Residue replacements in a nanobody against a bacterial carbonic anhydrase

Target, a bacterial carbonic anhydrase sequence: MSHICDAIVVCCIDFRFQKFIRDWTDKNLAGKTFDLVGYAGSTKDLDTILKQIDISVRLHRITRVVLIHHEECGAYGSESTPDRHRNDLFKAKSSILSLNPHLTVDLYYLTLSGEFISVSNP

Starting binder, a nanobody of 121 residues: QVQLVESGGGVVQPGRSLRLSCAASGFPVRLGDMGWYRQAPGKQRELVASIEAFLDRGNYADSVKGRFTISRDNSKNTMYLQMNSLKPEDTAVYYCAKENVRAPGESITYWGQGTQVTVSS

Computed backbone of the complex, before any changes:
Amino acid sequence: MSHICDAIVVCCIDFRFQKFIRDWTDKNLAGKTFDLVGYAGSTKDLDTILKQIDISVRLHRITRVVLIHHEECGAYGSESTPDRHRNDLFKAKSSILSLNPHLTVDLYYLTLSGEFISVSNP
Amino acid sequence: QVQLVESGGGVVQPGRSLRLSCAASGFPVRLGDMGWYRQAPGKQRELVASIEAFLDRGNYADSVKGRFTISRDNSKNTMYLQMNSLKPEDTAVYYCAKENVRAPGESITYWGQGTQVTVSS
Repeated sequence: MSHICDAIVVCCIDFRFQKFIRDWTDKNLAGKTFDLVGYAGSTKDLDTILKQIDISVRLHRITRVVLIHHEECGAYGSESTPDRHRNDLFKAKSSILSLNPHLTVDLYYLTLSGEFISVSNP
Repeated sequence: QVQLVESGGGVVQPGRSLRLSCAASGFPVRLGDMGWYRQAPGKQRELVASIEAFLDRGNYADSVKGRFTISRDNSKNTMYLQMNSLKPEDTAVYYCAKENVRAPGESITYWGQGTQVTVSS
């Protein structure tokens, strides 16, 4: 039990969004345990994020990955558009599934108003 | 602040067309999980058509498939419902709606004021 958890949640460090994310995990992952990665730009540095997910897969045997990008991300600067975040989320999902095809990968774009917009396939 | 304002309703004969508009403010319509609902007298409000954030394709109630088309114009921040081949059964107040989800079970629906569509001979 101490070495197994259900999920990993990957999000940005941005202070404006942490309460929204906590409220979301309290509801969506109620009764479950998860690893948490806060990294500037979230999956923008994909190699770094993939290394963290690999640790959770190997050591904690996670089955679910939650990737969160947010509106007006400072790490993206002027490129922080909804379409850029959507594209990066899909790129990350593709890479994760190529390495671990049995994982469930959920993608969200989080707005400044606290809305979690599910990012669907084209 | 999310605000939705419908327009384009009216009285028309069966077989005619109407286009409803939903002018949105407070969010880009491209990012909205939005829909058109209708409520006929004495009936529950029902979903007519919906469109998901980021996507251009619509989902439709069986009663309107092939006749109605949901779309949006991101440059005007407006969602539309094109209603063709109207039938008396389409008579209702039509509402524009936006879903705002913060977590499972924690969603808020924003509604417009509604616009009347009456199809009669």

All structures and binding effects described here are computed, and none is measured. Residues are numbered sequentially along each chain, without an antibody numbering scheme.

The site on the target combines two helical patches, one around W24 and K27 and another at P82, D83 and R86, with a strand running from G114 to I117. Of the binder's three recognition loops, CDR1 and CDR2 lie against the patch around P82, while CDR3 follows the strand and reaches the other helix. Each mutant is made from the best design so far, called the parent sequence, and compared with it.

1. There is reason to expect that R30->L in CDR1 makes binding weaker. The binder's R30 forms a salt bridge with target D83, although it also lies near the positive charge of target R86. Leucine removes both attraction and repulsion, and the mutant has no reliable placement on the target. The salt bridge probably outweighs the repulsion, and R30 stays.

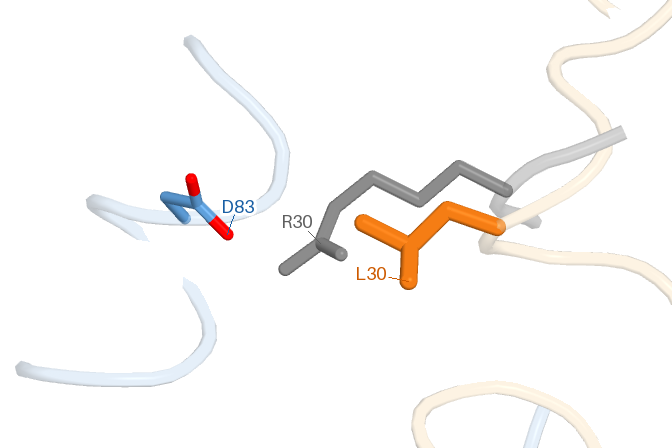
R30->L beside target D83, with the old side chain gray, the new one orange and the target's residues blue. Here and below, any dashes link polar atoms that lie close in one sampled model; a bond that most other predictions lack is treated as absent in the text.

2. The mutant A53->V, in CDR2, is classified as affinity-reducing in the prediction. Alanine only grazes target I117, and with valine the binder's position becomes uncertain. A branched side chain may crowd the loop, but so light a contact does not settle the cause.

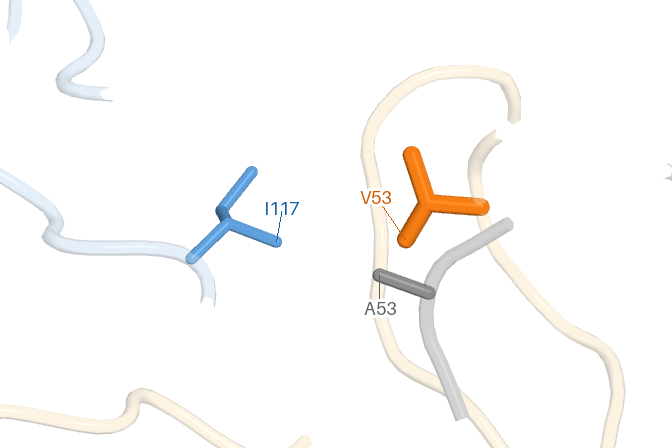
A53->V beside target I117.

3. In models of the complex, the CDR3 mutant A103->W binds less favorably than the parent sequence. Alanine rests against target W24 and K27. No dependable arrangement emerges for tryptophan, whose double ring may be too large for the space beside this helix.

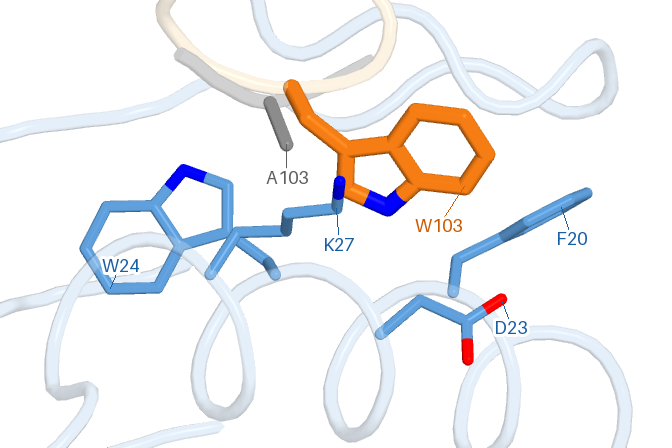
A103->W with target F20, D23, W24 and K27.

4. With V101->Y in CDR3, the binder is predicted to underperform the parent sequence. Valine's backbone forms a hydrogen bond with the backbone of target F116. Tyrosine could in principle make the same bond, yet its complex is poorly defined. Valine favors an extended backbone and may help present the loop to the strand.

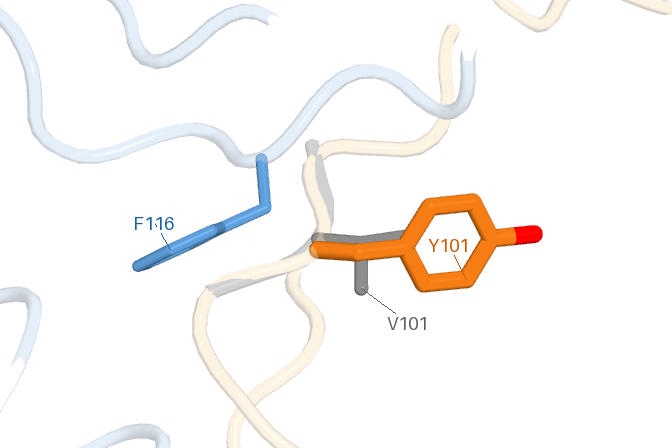
V101->Y beside target F116.

5. Judged against the parent sequence, R102->Q in CDR3 confers diminished predicted binding. Arginine donates a hydrogen bond to the backbone of target S113. Glutamine is also a donor but may be too short to reach; its own contacts cannot be assigned reliably.

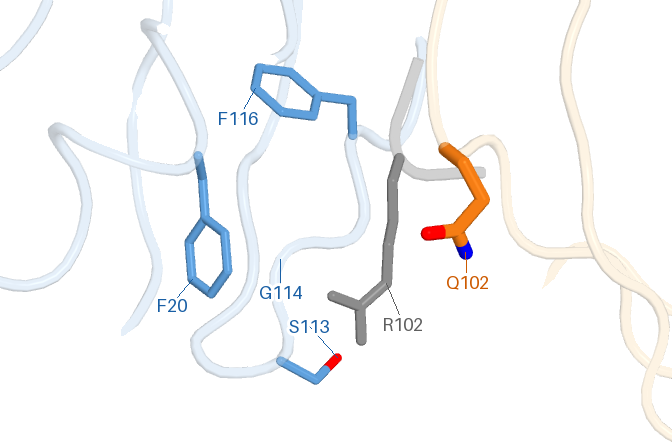
R102->Q laid onto the parent's pose, with target F20, S113, G114 and F116.

6. The expected consequence of R102->W is weakened binding. A rigid, bulky ring replaces the flexible side chain that reaches target S113, and the model settles on no clear binding mode. Tryptophan may give up that hydrogen bond without fitting well enough to compensate.

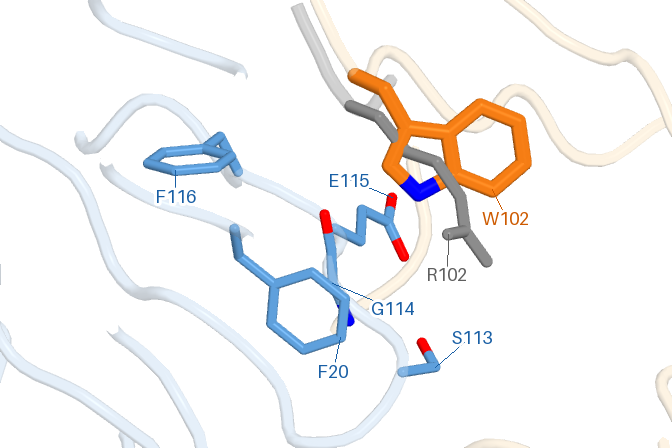
R102->W laid onto the parent's pose, with target F20 and S113 through F116.

7. There is reason to expect that A103->G weakens binding. Glycine lacks the methyl group that alanine offers to target W24 and K27, and it makes the loop more flexible. Either effect could matter, as the mutant's geometry is uncertain. Alanine is thus favored over both a smaller and a much larger residue.

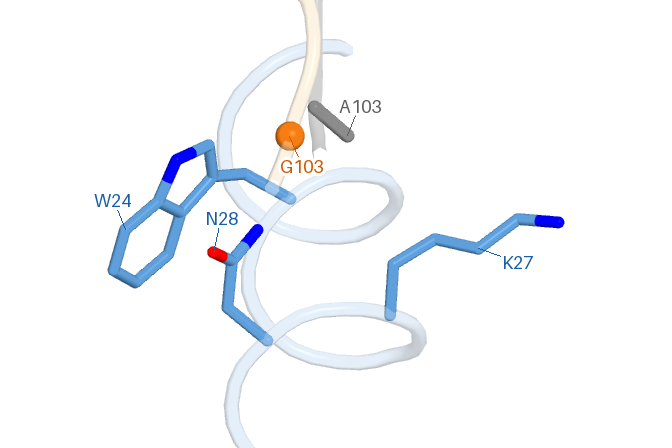
A103->G with target W24, K27 and N28.

8. The mutant V101->W is predicted to be affinity-reducing. As with tyrosine, the binder cannot be placed with confidence, so the backbone bond to target F116 is in doubt. The two results suggest that large aromatic side chains suit this position poorly.

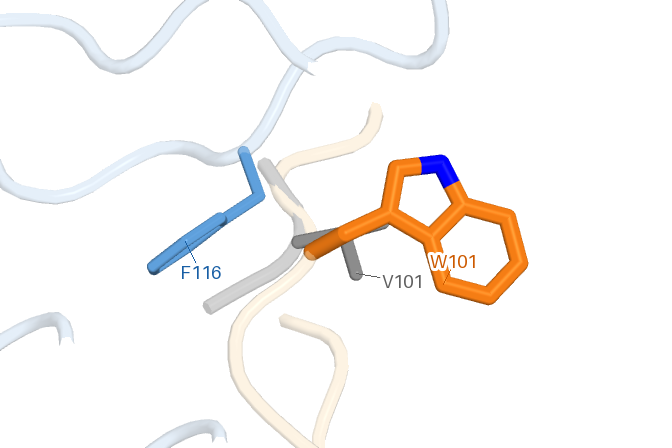
V101->W laid onto the parent's pose, beside target F116.

9. In the modelled complex, the CDR2 mutant F54->S binds less favorably than the parent sequence. Phenylalanine spans target P82, R86, I117 and V119, covering a largely nonpolar surface. Small, polar serine probably leaves that surface bare, although the mutant yields no trustworthy structure to confirm it.

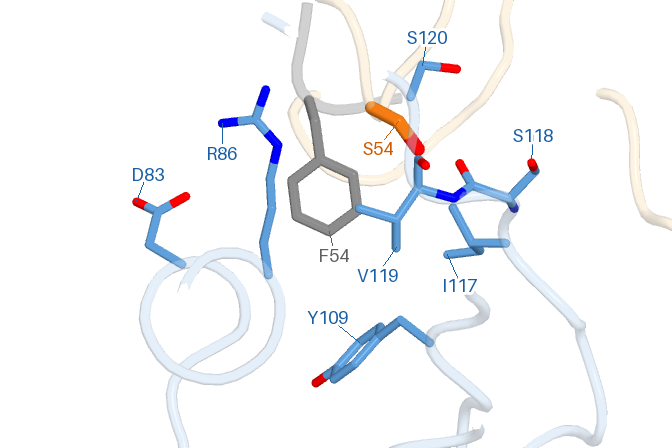
F54->S laid onto the parent's pose, with target residues including R86, Y109, I117 and V119.

10. With P104->N in CDR3, the binder roughly matches the parent sequence in predicted binding. Proline leans on target N28, whereas asparagine only brushes target K27. Binder A103 gains packing against target F20 and F116, and binder E52 gains a hydrogen bond to target S120. Meanwhile, target K27 loses its packing with binder A103 and E106, and its salt bridge with the latter. Gains and losses appear to cancel, and the starting design remains the parent sequence.

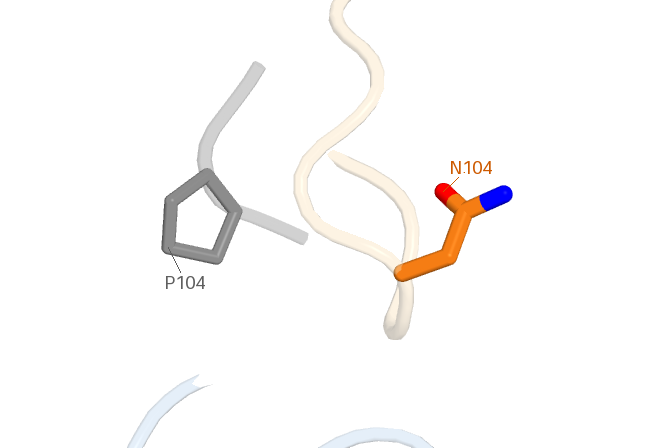
P104->N with the old binder laid onto the new pose and no target residue near enough to draw.

11. Judged against the parent sequence, N100->A in CDR3 confers improved predicted binding. Both residues sit against target E115, so the contacts alone do not explain the gain. Alanine may fill the space without the cost of stripping water from a polar amide. This mutant becomes the parent sequence.

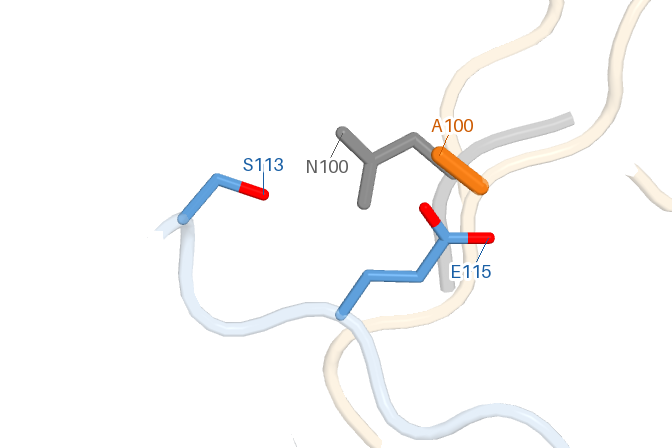
N100->A with target S113 and E115.

12. The computed consequence of E99->S in CDR3 is roughly preserved binding. Glutamate and serine each make only marginal contact with target E115. Removing a negative charge near another might seem useful, but this position appears too peripheral for it to matter. The parent sequence keeps E99.

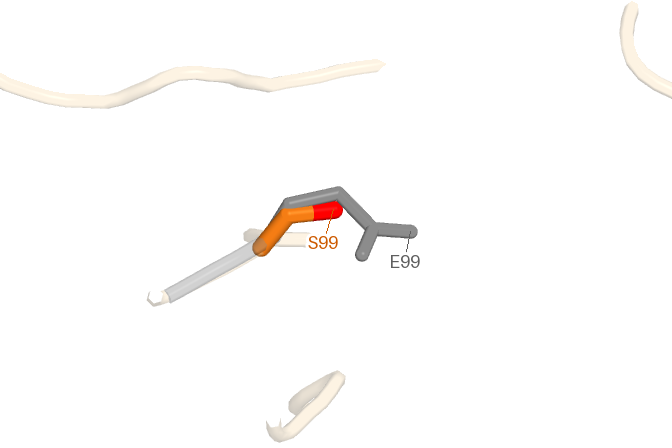
E99->S, with no target residue near enough to draw.

13. There is reason to expect that P104->N, now alongside A100, makes binding weaker. Proline's contact with target N28 gives way to glancing contacts with target D23 and K27. Binder A103 again shifts from target K27 to F20 and F116, and binder E106 loses its packing and salt bridge with K27. This time binder E52 gains no hydrogen bond, which may tip the balance. The replacement is not kept.

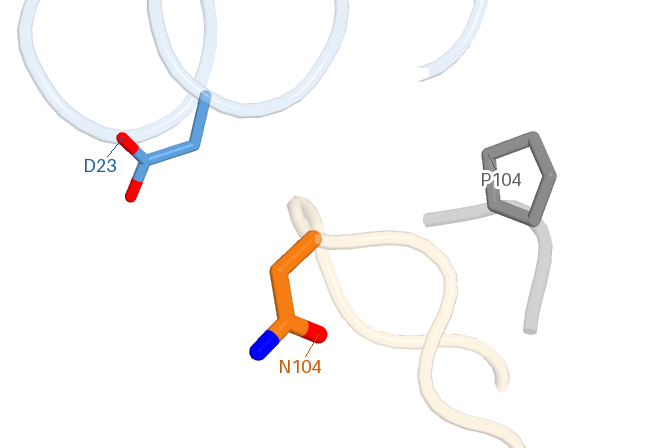
P104->N beside target D23, with the old binder laid onto the new pose.

14. The mutant F54->K is predicted to be strongly affinity-reducing. In this parent sequence, the ring lies against target P82, R86, Y109 and I117. The lysine complex is unresolved, but lysine lacks a flat face and would bring a positive charge near target R86. Together with the serine result, this suggests a need for nonpolar bulk.

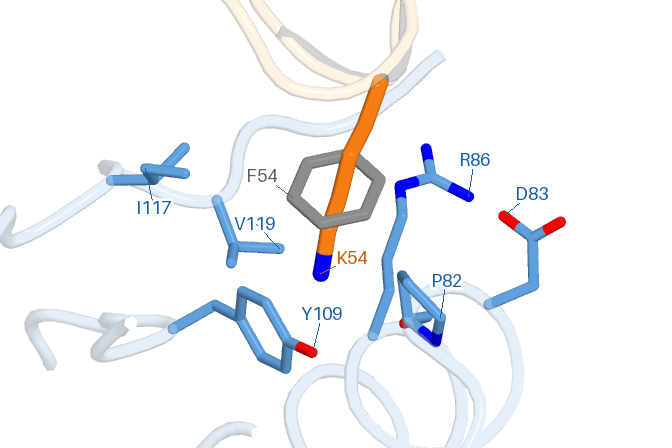
F54->K laid onto the parent's pose, with target P82, D83, R86, Y109, I117 and V119.

15. In models of the complex, the R102->K mutant binds far less favorably than the parent sequence. Lysine keeps the positive charge, yet the binder finds no convincing orientation. Charge alone therefore seems insufficient, and the bond to the backbone of target S113 may depend on arginine's longer reach and planar tip.

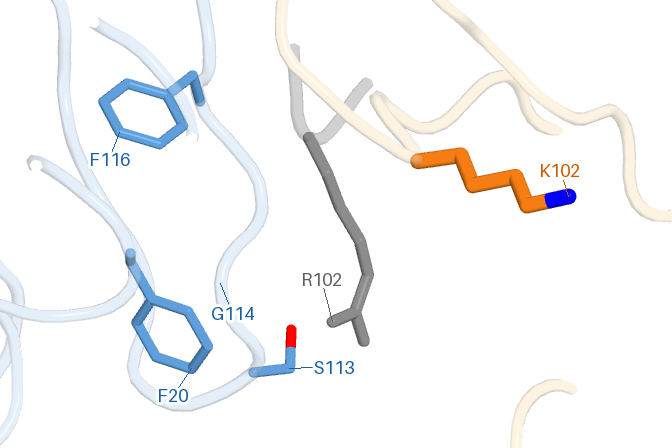
R102->K laid onto the parent's pose, with target F20, S113, G114 and F116.

16. With R102->Y in place, the binder is predicted to outperform the parent sequence. The hydrogen bond to target S113 is exchanged for packing against target G114 and E115. Glycine leaves the strand's backbone accessible, and a single flat ring may fit there better than flexible glutamine or lysine, or larger tryptophan. Glutamine and tryptophan were tested before N100->A, however, so the comparison is imperfect. Y102 joins A100 in the parent sequence.

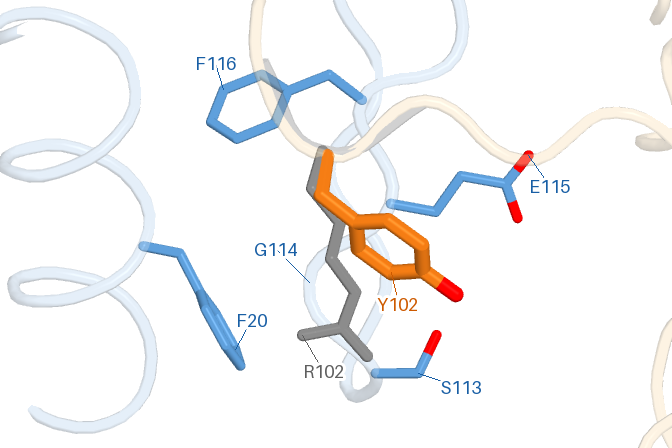
R102->Y with target F20 and S113 through F116.

17. Judged against the parent sequence carrying A100 and Y102, P104->N confers improved predicted binding. Proline rests on target K27 and N28, while asparagine merely skims target D23 and K27, so the benefit probably arises next door. Binder A103 gains packing with target F20 and backbone hydrogen bonds with target W24 and G114. These apparently outweigh its lost packing on W24 and K27 and the lost salt bridge from binder E106 to K27. Only Y102 distinguishes this background from that of mutant 13, suggesting that it lets the loop settle differently once proline is gone. N104 is kept.

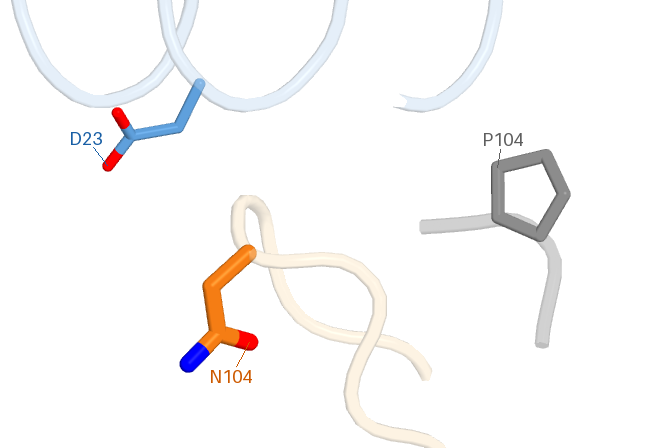
P104->N near target D23, with the old binder laid onto the new pose.

The best design overall combines N100->A, R102->Y and P104->N: QVQLVESGGGVVQPGRSLRLSCAASGFPVRLGDMGWYRQAPGKQRELVASIEAFLDRGNYADSVKGRFTISRDNSKNTMYLQMNSLKPEDTAVYYCAKEAVYANGESITYWGQGTQVTVSS

It is predicted to bind far better than the starting design, although confidence in its modelled interface is only moderate.

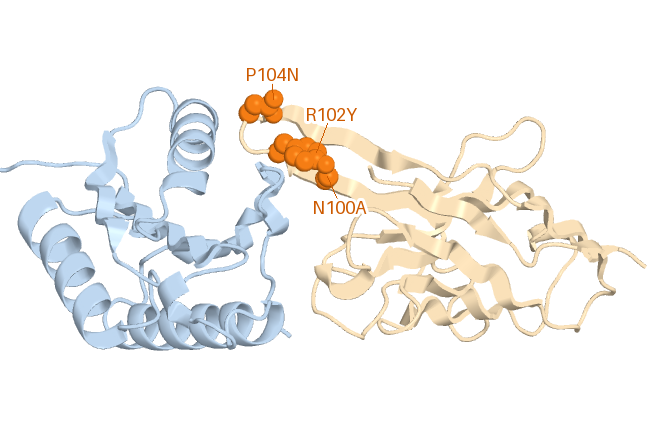
The final complex, with the target pale blue, the binder pale orange and the side chains that differ from the start as orange spheres.

Around the target's P82 helix, the predictions favor a binder with arginine at position 30 to pair with target D83, and phenylalanine at 54 to cover target P82, R86, Y109 and V119. They disfavor leucine at 30, valine at 53, and small polar or positively charged residues at 54. Binder L31 adds packing, E52 bonds to target S120, and K98 pairs with target E115, though these positions are untested.

Along the target's strand, the predictions favor a close-fitting CDR3: alanine at 100, valine at 101 with its backbone bonded to target F116, tyrosine at 102 over target G114 and E115, and alanine at 103 between strand and helix. They argue against large aromatics at 101, glutamine, lysine or tryptophan at 102, and glycine or tryptophan at 103. Asparagine at 104 is favored only in the background containing Y102, so a replacement in this loop is worth reassessing whenever a neighbor changes.